# An antibody interface around the catalytic histidine of mannitol EIIA

A histidine that relays a phosphoryl group during sugar uptake marked the binding site on the target, the EIIA type-2 domain of the Escherichia coli mannitol-specific PTS component EIICBA. Around it lay hydrophobic side chains and acidic loops.

Target sequence: FKLGAENIFLGRKAATKEEAIRFAGEQLVKGGYVEPEYVQAMLDREKLTPTYLGESIAVPHGTVEAKDRVLKTGVVFCQYPEGVRFGEEEDDIARLVIGIAARNNEHIQVITSLTNALDDESVIERLAHTTSVDEVLELLAGR

Starting antibody Fv: VH: QVQLVQSGAEVKKPGASVKVSCKAFGYKFIKYDIHWVRQAPGQGLEWVGWIDPRKDKTNYAQKFQGRVTMTRDTSISTAYMELSRLRSDDTAVYYCARSIRISFILLIWGQGTMVTVSS VL: DIQMTQSPSSVSASVGDRVTIACRASESILGELNWYQQRPGKAPQLLIYAADDLYSGVPSRFSGSGSGTDFTLTINSLQPEDFATYYCQQSYRYPLTFGGGTKLEIK

This is the structural model for those sequences.
Amino acid sequence: FKLGAENIFLGRKAATKEEAIRFAGEQLVKGGYVEPEYVQAMLDREKLTPTYLGESIAVPHGTVEAKDRVLKTGVVFCQYPEGVRFGEEEDDIARLVIGIAARNNEHIQVITSLTNALDDESVIERLAHTTSVDEVLELLAGR
Amino acid sequence: QVQLVQSGAEVKKPGASVKVSCKAFGYKFIKYDIHWVRQAPGQGLEWVGWIDPRKDKTNYAQKFQGRVTMTRDTSISTAYMELSRLRSDDTAVYYCARSIRISFILLIWGQGTMVTVSS
Amino acid sequence: DIQMTQSPSSVSASVGDRVTIACRASESILGELNWYQQRPGKAPQLLIYAADDLYSGVPSRFSGSGSGTDFTLTINSLQPEDFATYYCQQSYRYPLTFGGGTKLEIK
């Protein structure tokens, strides 16, 4: 998958993970990655188990039944500097909410790539506080 | 490359305990969950439980509650499964397997550890 | 606990045949169903996740289908290396549970 500047949204605030998930889903719709029904599928998927990966990162995505609503593979990168609770424990706070739409065989690959790219705490701290879209692109591309 | 390497075969008597190790290579150990799955000779796969090495959080299948303990040592990227009060029907190959936290898909498996319980 | 029932328990088939293996969950697991191949003496390997998504590197002759409680693994044009035991596994909730396995023997 590829992340472009048009899919990066910095300085977001949300009171609940549901607000953050809806925003990510709406940007996936606007970007032509998913049909509108995918937004509810993302909310439904989160009810099964939280999509919080740890280290301030959440990866909301739709239920497996909604895969036919995915038009093309892509992600939206949403930064919440003040954090949003995404897990079952009080310290499960996401500052990076990365919405995922994946077609075909790409689901595990997308999540695994994100997990590996975001394995450095110093990179995560920069991503969580940067005001520069170019810095996000540079850090995730390994530039 | 990503792999899980397990400790060697064990032969135990009924009533003893066994501790199997699973060392992770090629990835950041705390980012993924480790599951334990066993397979009795000629039989199917049976989930024993998992550990989240980041929080040292565990979940065990009811059948093993009170007899199994899963631990880890993050400094050496190693997970452990200890099974106590062994019985002959605990004879099995014990596998460790890695999953991503938000998915219970077992992508990477260790080679297996044969545990034989006989008098 | 969610019980997973696989059928048949074994099948003999020839190279080139089409083989179908069924897996039924005791309650809806939506599409959270994975398939594993286990060759003799080896650890299981993932074939299919999310009911119908082929894992990377898995040949296209493997396919999965199903939703809710009823799932199918299909092997088109069976090859000699497909001699193995196949397991379904639900990833919907704890405890994770597997089907009893289907042993595929090549004639």
């Amino acid at each position: 998958f590829k992340l472009g500047a048009e899919n990066i949204f910095l300085g977001r605030k949300a009171a609940t993970k549901e607000e953050a998930i809806r925003f990510a889903g709406e940007q996936l719709v606007k970007g032509g990655y998913v049909e509108p029904e995918y937004v509810q599928a993302m909310l439904d998927r989160e009810k099964l188990t939280p999509t919080y990966l740890g280290e301030s990162i959440a990866v909301p995505h739709g239920t497996v039944e909604a895969k036919d609503r995915v038009l093309k593979t892509g992600v939206v990168f949403c930064q919440y500097p003040e954090g949003v609770r995404f897990g079952e424990e009080e310290d499960d706070i996401a500052r990076l909410v990365i919405g995922i739409a994946a077609r075909n065989n790409e689901h595990i690959q997308v999540i695994t790539s994100l997990t590996n790219a975001l394995d450095d705490e110093s990179v995560i701290e920069r991503l969580a506080h940067t005001t520069s879209v170019d810095e996000v692109l540079e850090l995730l591309a390994g530039r | 490359q990503v792999q899980l390497v397990q400790s060697g075969a064990e032969v135990k008597k009924p009533g003893a305990s066994v501790k199997v190790s699973c060392k992770a290579f090629g990835y950041k150990f705390i980012k993924y969950d480790i599951h334990w799955v066993r397979q009795a000779p000629g039989q199917g796969l049976e989930w024993v439980g998992w550990i989240d090495p980041r929080k040292d959080k565990t979940n065990y299948a009811q059948k093993f509650q009170g007899r199994v303990t899963m631990t880890r040592d993050t400094s050496i990227s190693t997970a452990y499964m200890e099974l106590s009060r062994l019985r002959s029907d605990d004879t099995a190959v014990y596998y460790c397997a890695r999953s991503i936290r938000i998915s219970f898909i077992l992508l990477i498996w260790g080679q297996g550890t044969m545990v034989t319980v006989s008098s | 606990d969610i019980q997973m029932t696989q059928s048949p328990s074994s099948v003999s088939a020839s190279v080139g045949d089409r083989v179908t293996i069924a897996c039924r969950a005791s309650e809806s697991i939506l599409g959270e169903l994975n398939w594993y191949q286990q060759r003799p003496g080896k650890a299981p390997q993932l074939l299919i996740y999310a009911a119908d998504d082929l894992y990377s590197g898995v040949p296209s002759r493997f396919s999965g289908s199903g939703s809710g409680t009823d799932f199918t693994l299909t092997i088109n044009s069976l090859q000699p290396e497909d001699f193995a035991t196949y397991y379904c596994q639900q990833s919907y909730r704890y405890p994770l549970t597997f089907g009893g396995g289907t042993k595929l023997e090549i004639k």

All structures and binding effects were computed rather than measured. The prefixes H: and L: mark the antibody's heavy and light chains, and unprefixed residues belong to the target. Numbering is sequential along each chain.

## CDR-H3 and the surrounding loops

The first variant paired H:Ile100Thr with H:Ile102Gly in CDR-H3 and was strongly disfavored by the calculation. H:Ile100 had rested on Ile111, while H:Ile102 had covered Thr51 and Leu53 and hydrogen-bonded to Arg45 through its backbone. No reliable complex emerged, perhaps because hydrophobic surface was removed and glycine loosened the loop.

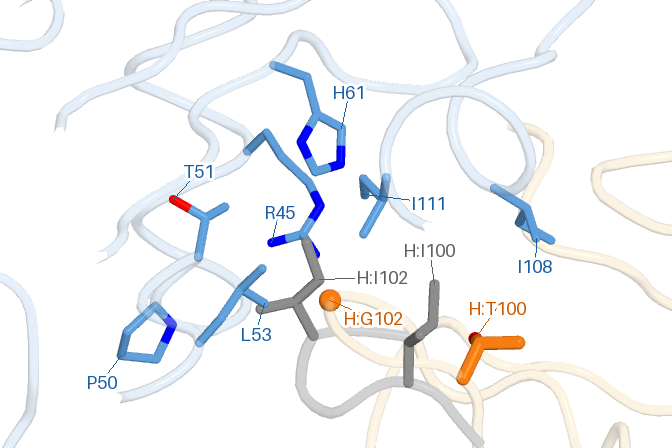
H:Ile100Thr and H:Ile102Gly near Thr51, Leu53 and Ile111, with old side chains gray, new ones orange and target residues blue. Each close-up shows one of several predicted models, with close polar atoms joined by dashes; the text follows the consensus of the predictions, so the two can differ.

Together, H:Lys28Arg, H:Arg101Lys, H:Ile102Val and L:Leu30Gln increased predicted affinity and became the running best. In CDR-H1, H:Arg28 retained the Asp119 contacts and added a salt bridge to Glu55. H:Lys101 lay against Leu53 instead of bonding to its backbone, H:Val102 kept the isoleucine's contacts and added Val59, and L:Gln30 stayed against Glu65. The gain could not be assigned to any single mutation.

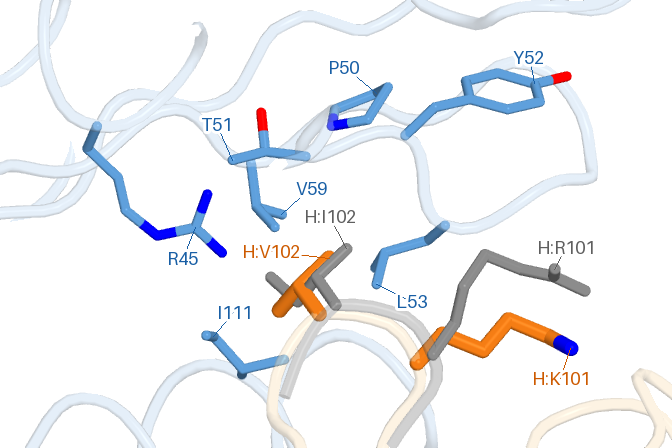
H:Ile102Val and H:Arg101Lys beside Thr51, Leu53 and Val59.

H:Arg28Gln alone was predicted to be harmful. Glutamine still hydrogen-bonded to Asp119, but the salt bridge to Glu55 disappeared, as did one from neighboring H:Lys31. This suggested that the acidic patch rewarded positive charge beyond hydrogen bonding alone.

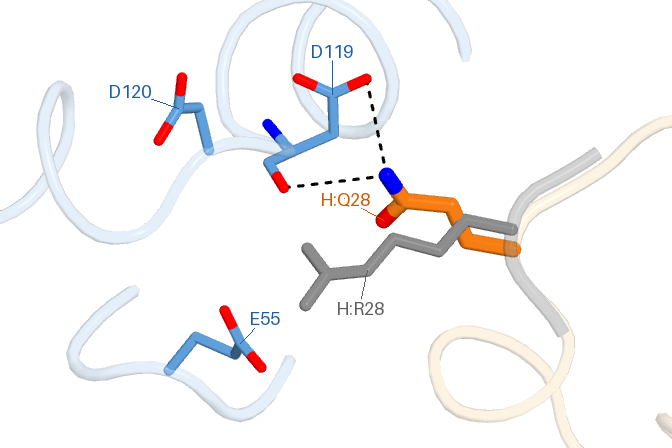
H:Arg28Gln with Glu55, Asp119 and Asp120.

Combining H:Ile100Asn with L:Asp52Trp decreased predicted affinity. H:Asn100 kept contact with Ile111 but lost Ile108. In CDR-L2, tryptophan merely leaned on Lys67, where aspartate had formed a salt bridge. The missing charge pair was a plausible cost, although the mutations were not separated.

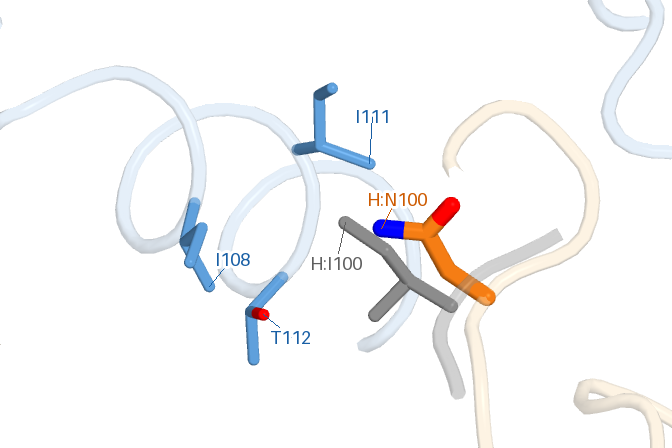
H:Ile100Asn facing Ile108, Ile111 and Thr112.

L:Gly31Leu, in CDR-L1, was predicted to be very harmful. The glycine backbone had hydrogen-bonded to Glu65, and with leucine the antibody could not be placed confidently. The position probably lacked room for a large side chain or required a backbone shape suited to glycine.

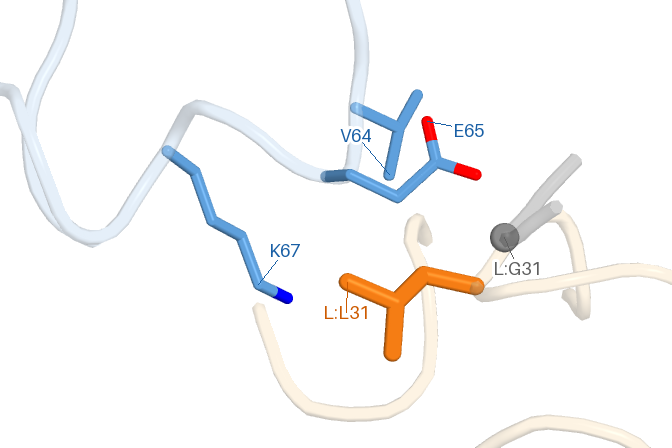
L:Gly31Leu beside Val64, Glu65 and Lys67.

## The Thr115 helix and the Gly54 loop

H:Tyr32Phe with H:Ile100Ser was predicted to be harmless but offered no gain, so the running best stood. H:Phe32 remained on Thr115 while losing the tyrosine's hydrogen bond to Asn116. H:Ser100 only grazed Ile111, where isoleucine had engaged both Ile108 and Ile111. Neither the hydrogen bond nor that bulk appeared essential.

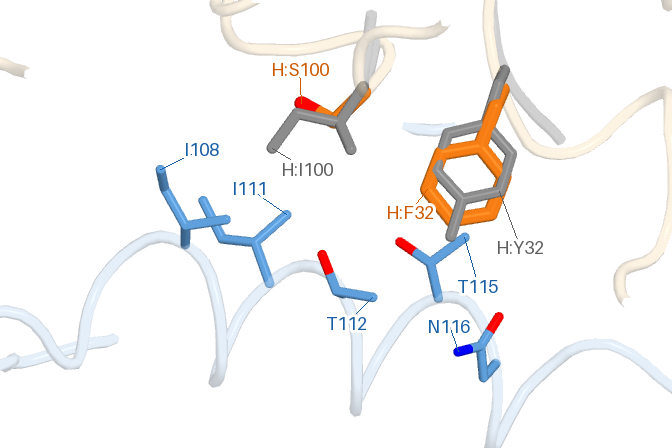
H:Tyr32Phe and H:Ile100Ser near Ile111, Thr115 and Asn116.

H:Tyr32Phe returned alongside H:Arg54Leu, and this variant was favored by the calculation and carried forward. Phenylalanine again kept only the Thr115 contact, and in CDR-H2 leucine replaced arginine against Gly54. Elsewhere, H:Val102 reached the catalytic His61, while H:Ile100 left Ile108. Leucine may have suited the exposed glycine backbone better than a long charged side chain, though it was not tried alone.

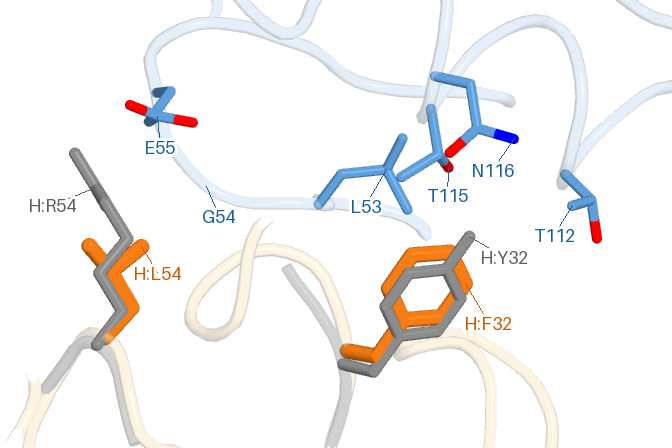
H:Tyr32Phe and H:Arg54Leu with Gly54, Thr115 and Asn116.

The pair H:Arg28His and H:Leu54Tyr lowered predicted affinity. Histidine stayed on Asp119 but lost the bond to its backbone and the Glu55 salt bridge. Tyrosine met Glu55 rather than Gly54, and H:Val102 lost His61. The result was consistent with a preference for charge at H:28, but either mutation could have contributed.

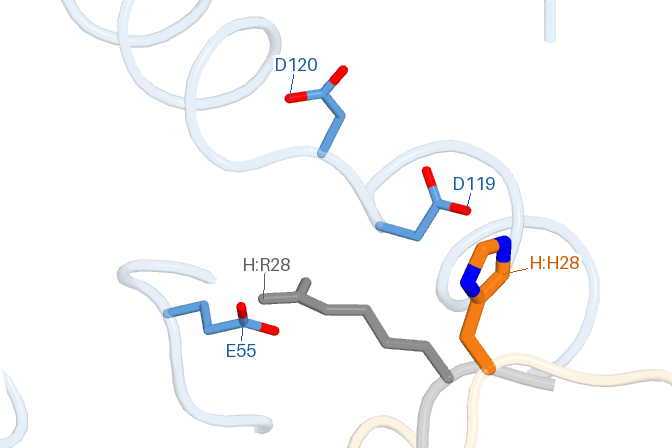
H:Arg28His near Glu55 and Asp119.

H:Ile100Ser combined with L:Tyr92Leu was predicted to be helpful and became the running best. Serine again gave up most of the Ile111 contact, while leucine in CDR-L3 took over the tyrosine's place against Leu48. An aliphatic partner may have fitted Leu48 better, but the contacts did not explain the gain.

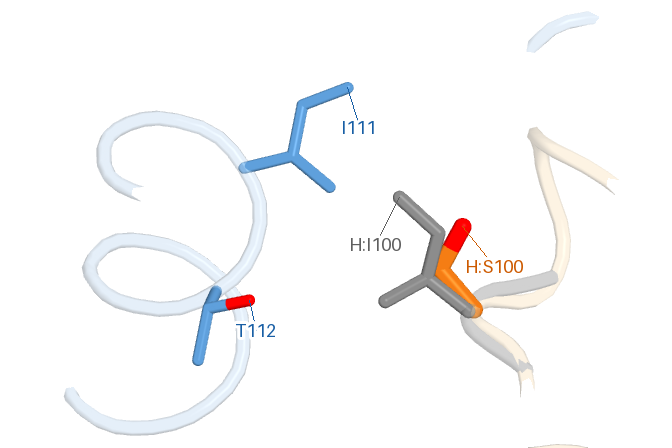
H:Ile100Ser opposite Ile111 and Thr112.

## The rim and the Leu53 patch

H:Asp56Gly, in CDR-H2, left predicted affinity essentially unchanged and was not retained. Neither residue contacted the target consistently. New contacts elsewhere, including a salt bridge from H:Lys55 to Asp91, brought no net benefit.

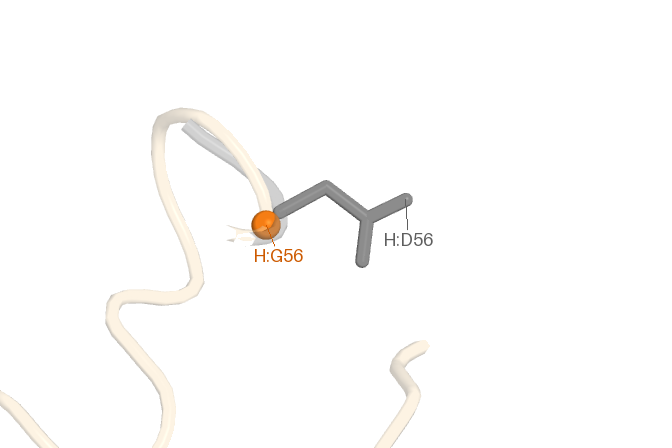
H:Asp56Gly, with no target residue close enough to draw.

A variant carrying H:Arg28Lys, H:Phe32Ser, H:Lys101Trp and L:Leu54Ser was heavily disfavored by the calculation. The replaced heavy-chain residues had engaged Glu55, Asp119, Thr115 and Leu53, while L:Leu54 had only brushed Asn105. No dependable binding mode remained. Lysine had served at H:28 in the starting design, so uncovering Thr115 or crowding Leu53 seemed likelier causes, though neither was isolated.

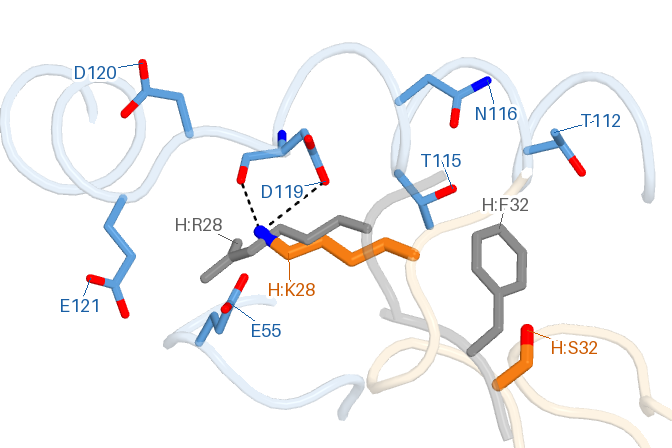
H:Arg28Lys and H:Phe32Ser near Glu55, Thr115 and Asp119.

With L:Glu32Leu in CDR-L1, predicted affinity decreased. Leucine settled against Val64, which glutamate had scarcely reached, and L:Gly31 regained its backbone bond to Glu65, but L:Asp53 lost contact with Asn105. These changes did not clearly account for the decline, and added hydrophobic contact was evidently not enough.

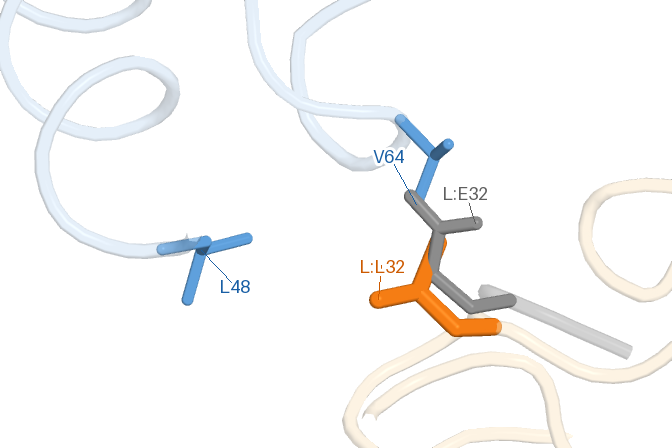
L:Glu32Leu beside Leu48 and Val64.

Introducing H:Arg28Lys, H:Lys101Tyr, H:Val102Ser and L:Gln30Asn was predicted to be severely harmful. The modelled complex was too uncertain to interpret. Previously, H:Arg28 had held Glu55 and Asp119, H:Lys101 had met Leu53, and L:Gln30 had touched Glu65. H:Val102 had nestled among Thr51, Leu53, Val59 and Ile111. A polar serine probably suited that cluster poorly, echoing the glycine variant, although both came with other mutations.

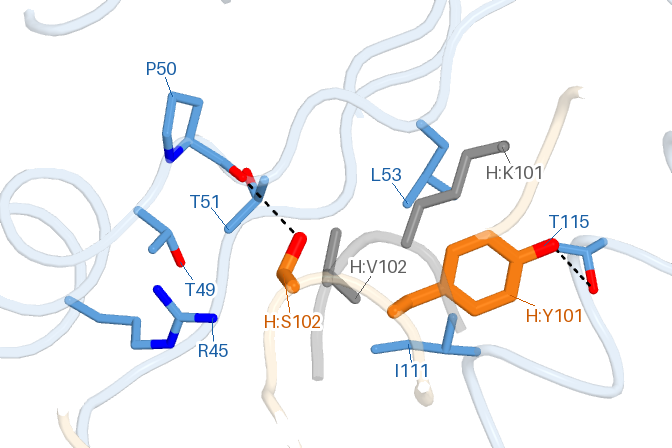
H:Val102Ser and H:Lys101Tyr with Thr51, Leu53 and Ile111.

## CDR-L2 and the surface around Ile108

L:Ala51Thr raised predicted affinity and was kept in the running best. Neither alanine nor threonine made a lasting target contact, although adjacent CDR-L2 residues held Val64 and Lys67. The only new contact was between H:Phe104 and Thr49. The effect was presumably indirect, perhaps through loop positioning.

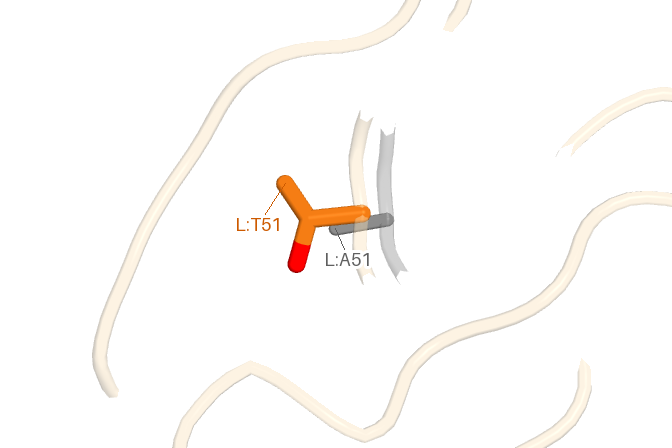
L:Ala51Thr, with no target residue within drawing range.

H:Ile105Val, in CDR-H3, was neutral in the calculation and was not adopted. Valine preserved the contact with Ile108. The framework residue L:Tyr49 traded its packing against Asn105 for His107 and gained hydrogen bonds to the backbone of His107 and Ile108. Either branched side chain seemed adequate at H:105.

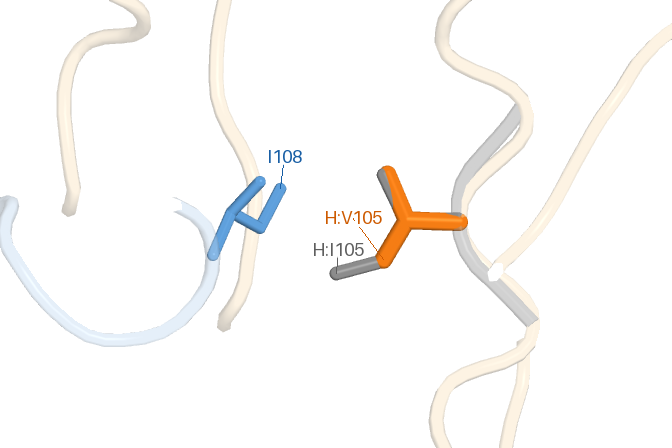
H:Ile105Val against Ile108.

## The assembled interface

The best design overall was the variant that added L:Ala51Thr. It also carried H:Lys28Arg, H:Tyr32Phe, H:Arg54Leu, H:Ile100Ser, H:Arg101Lys, H:Ile102Val, L:Leu30Gln and L:Tyr92Leu. The calculation strongly favored it over the starting design, and its interface was modelled with confidence.

Final sequence: VH: QVQLVQSGAEVKKPGASVKVSCKAFGYRFIKFDIHWVRQAPGQGLEWVGWIDPLKDKTNYAQKFQGRVTMTRDTSISTAYMELSRLRSDDTAVYYCARSSKVSFILLIWGQGTMVTVSS VL: DIQMTQSPSSVSASVGDRVTIACRASESIQGELNWYQQRPGKAPQLLIYATDDLYSGVPSRFSGSGSGTDFTLTINSLQPEDFATYYCQQSLRYPLTFGGGTKLEIK

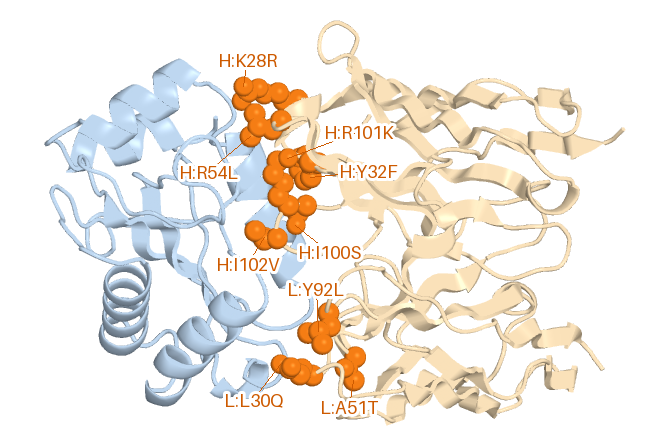
The whole final complex, with the target pale blue, the binder pale orange and side chains that differ from the start as orange spheres.

## What the site favored

At the center, the predictions favored a branched hydrophobic residue at H:102, with valine fitting among Thr51, Leu53, Val59, His61 and Ile111 and bonding to Arg45 through its backbone. Around it lay H:Lys101 on Leu53, H:Phe104 on Thr49, an aromatic ring at H:32 on Thr115, and isoleucine or valine at H:105 on Ile108. Leucines at H:54 and L:92 covered Gly54 and Leu48, although each arrived with a second mutation. H:100 did not need bulk, and threonine at L:51 was favored without a steady contact of its own.

At the rim, the predictions favored complementary charge. H:Arg28 and H:Lys31 paired with Glu55, H:Lys55 with Asp92, and H:Lys57 with Glu88, while L:Asp52 and L:Asp53 shared Lys67.

The clearest changes to avoid, each disfavored alone, were glutamine at H:28 and leucine at L:31 or L:32. Combined variants argued less directly against glycine or serine at H:102, large aromatic residues at H:101, serine at H:32 and removal of the charge at L:52.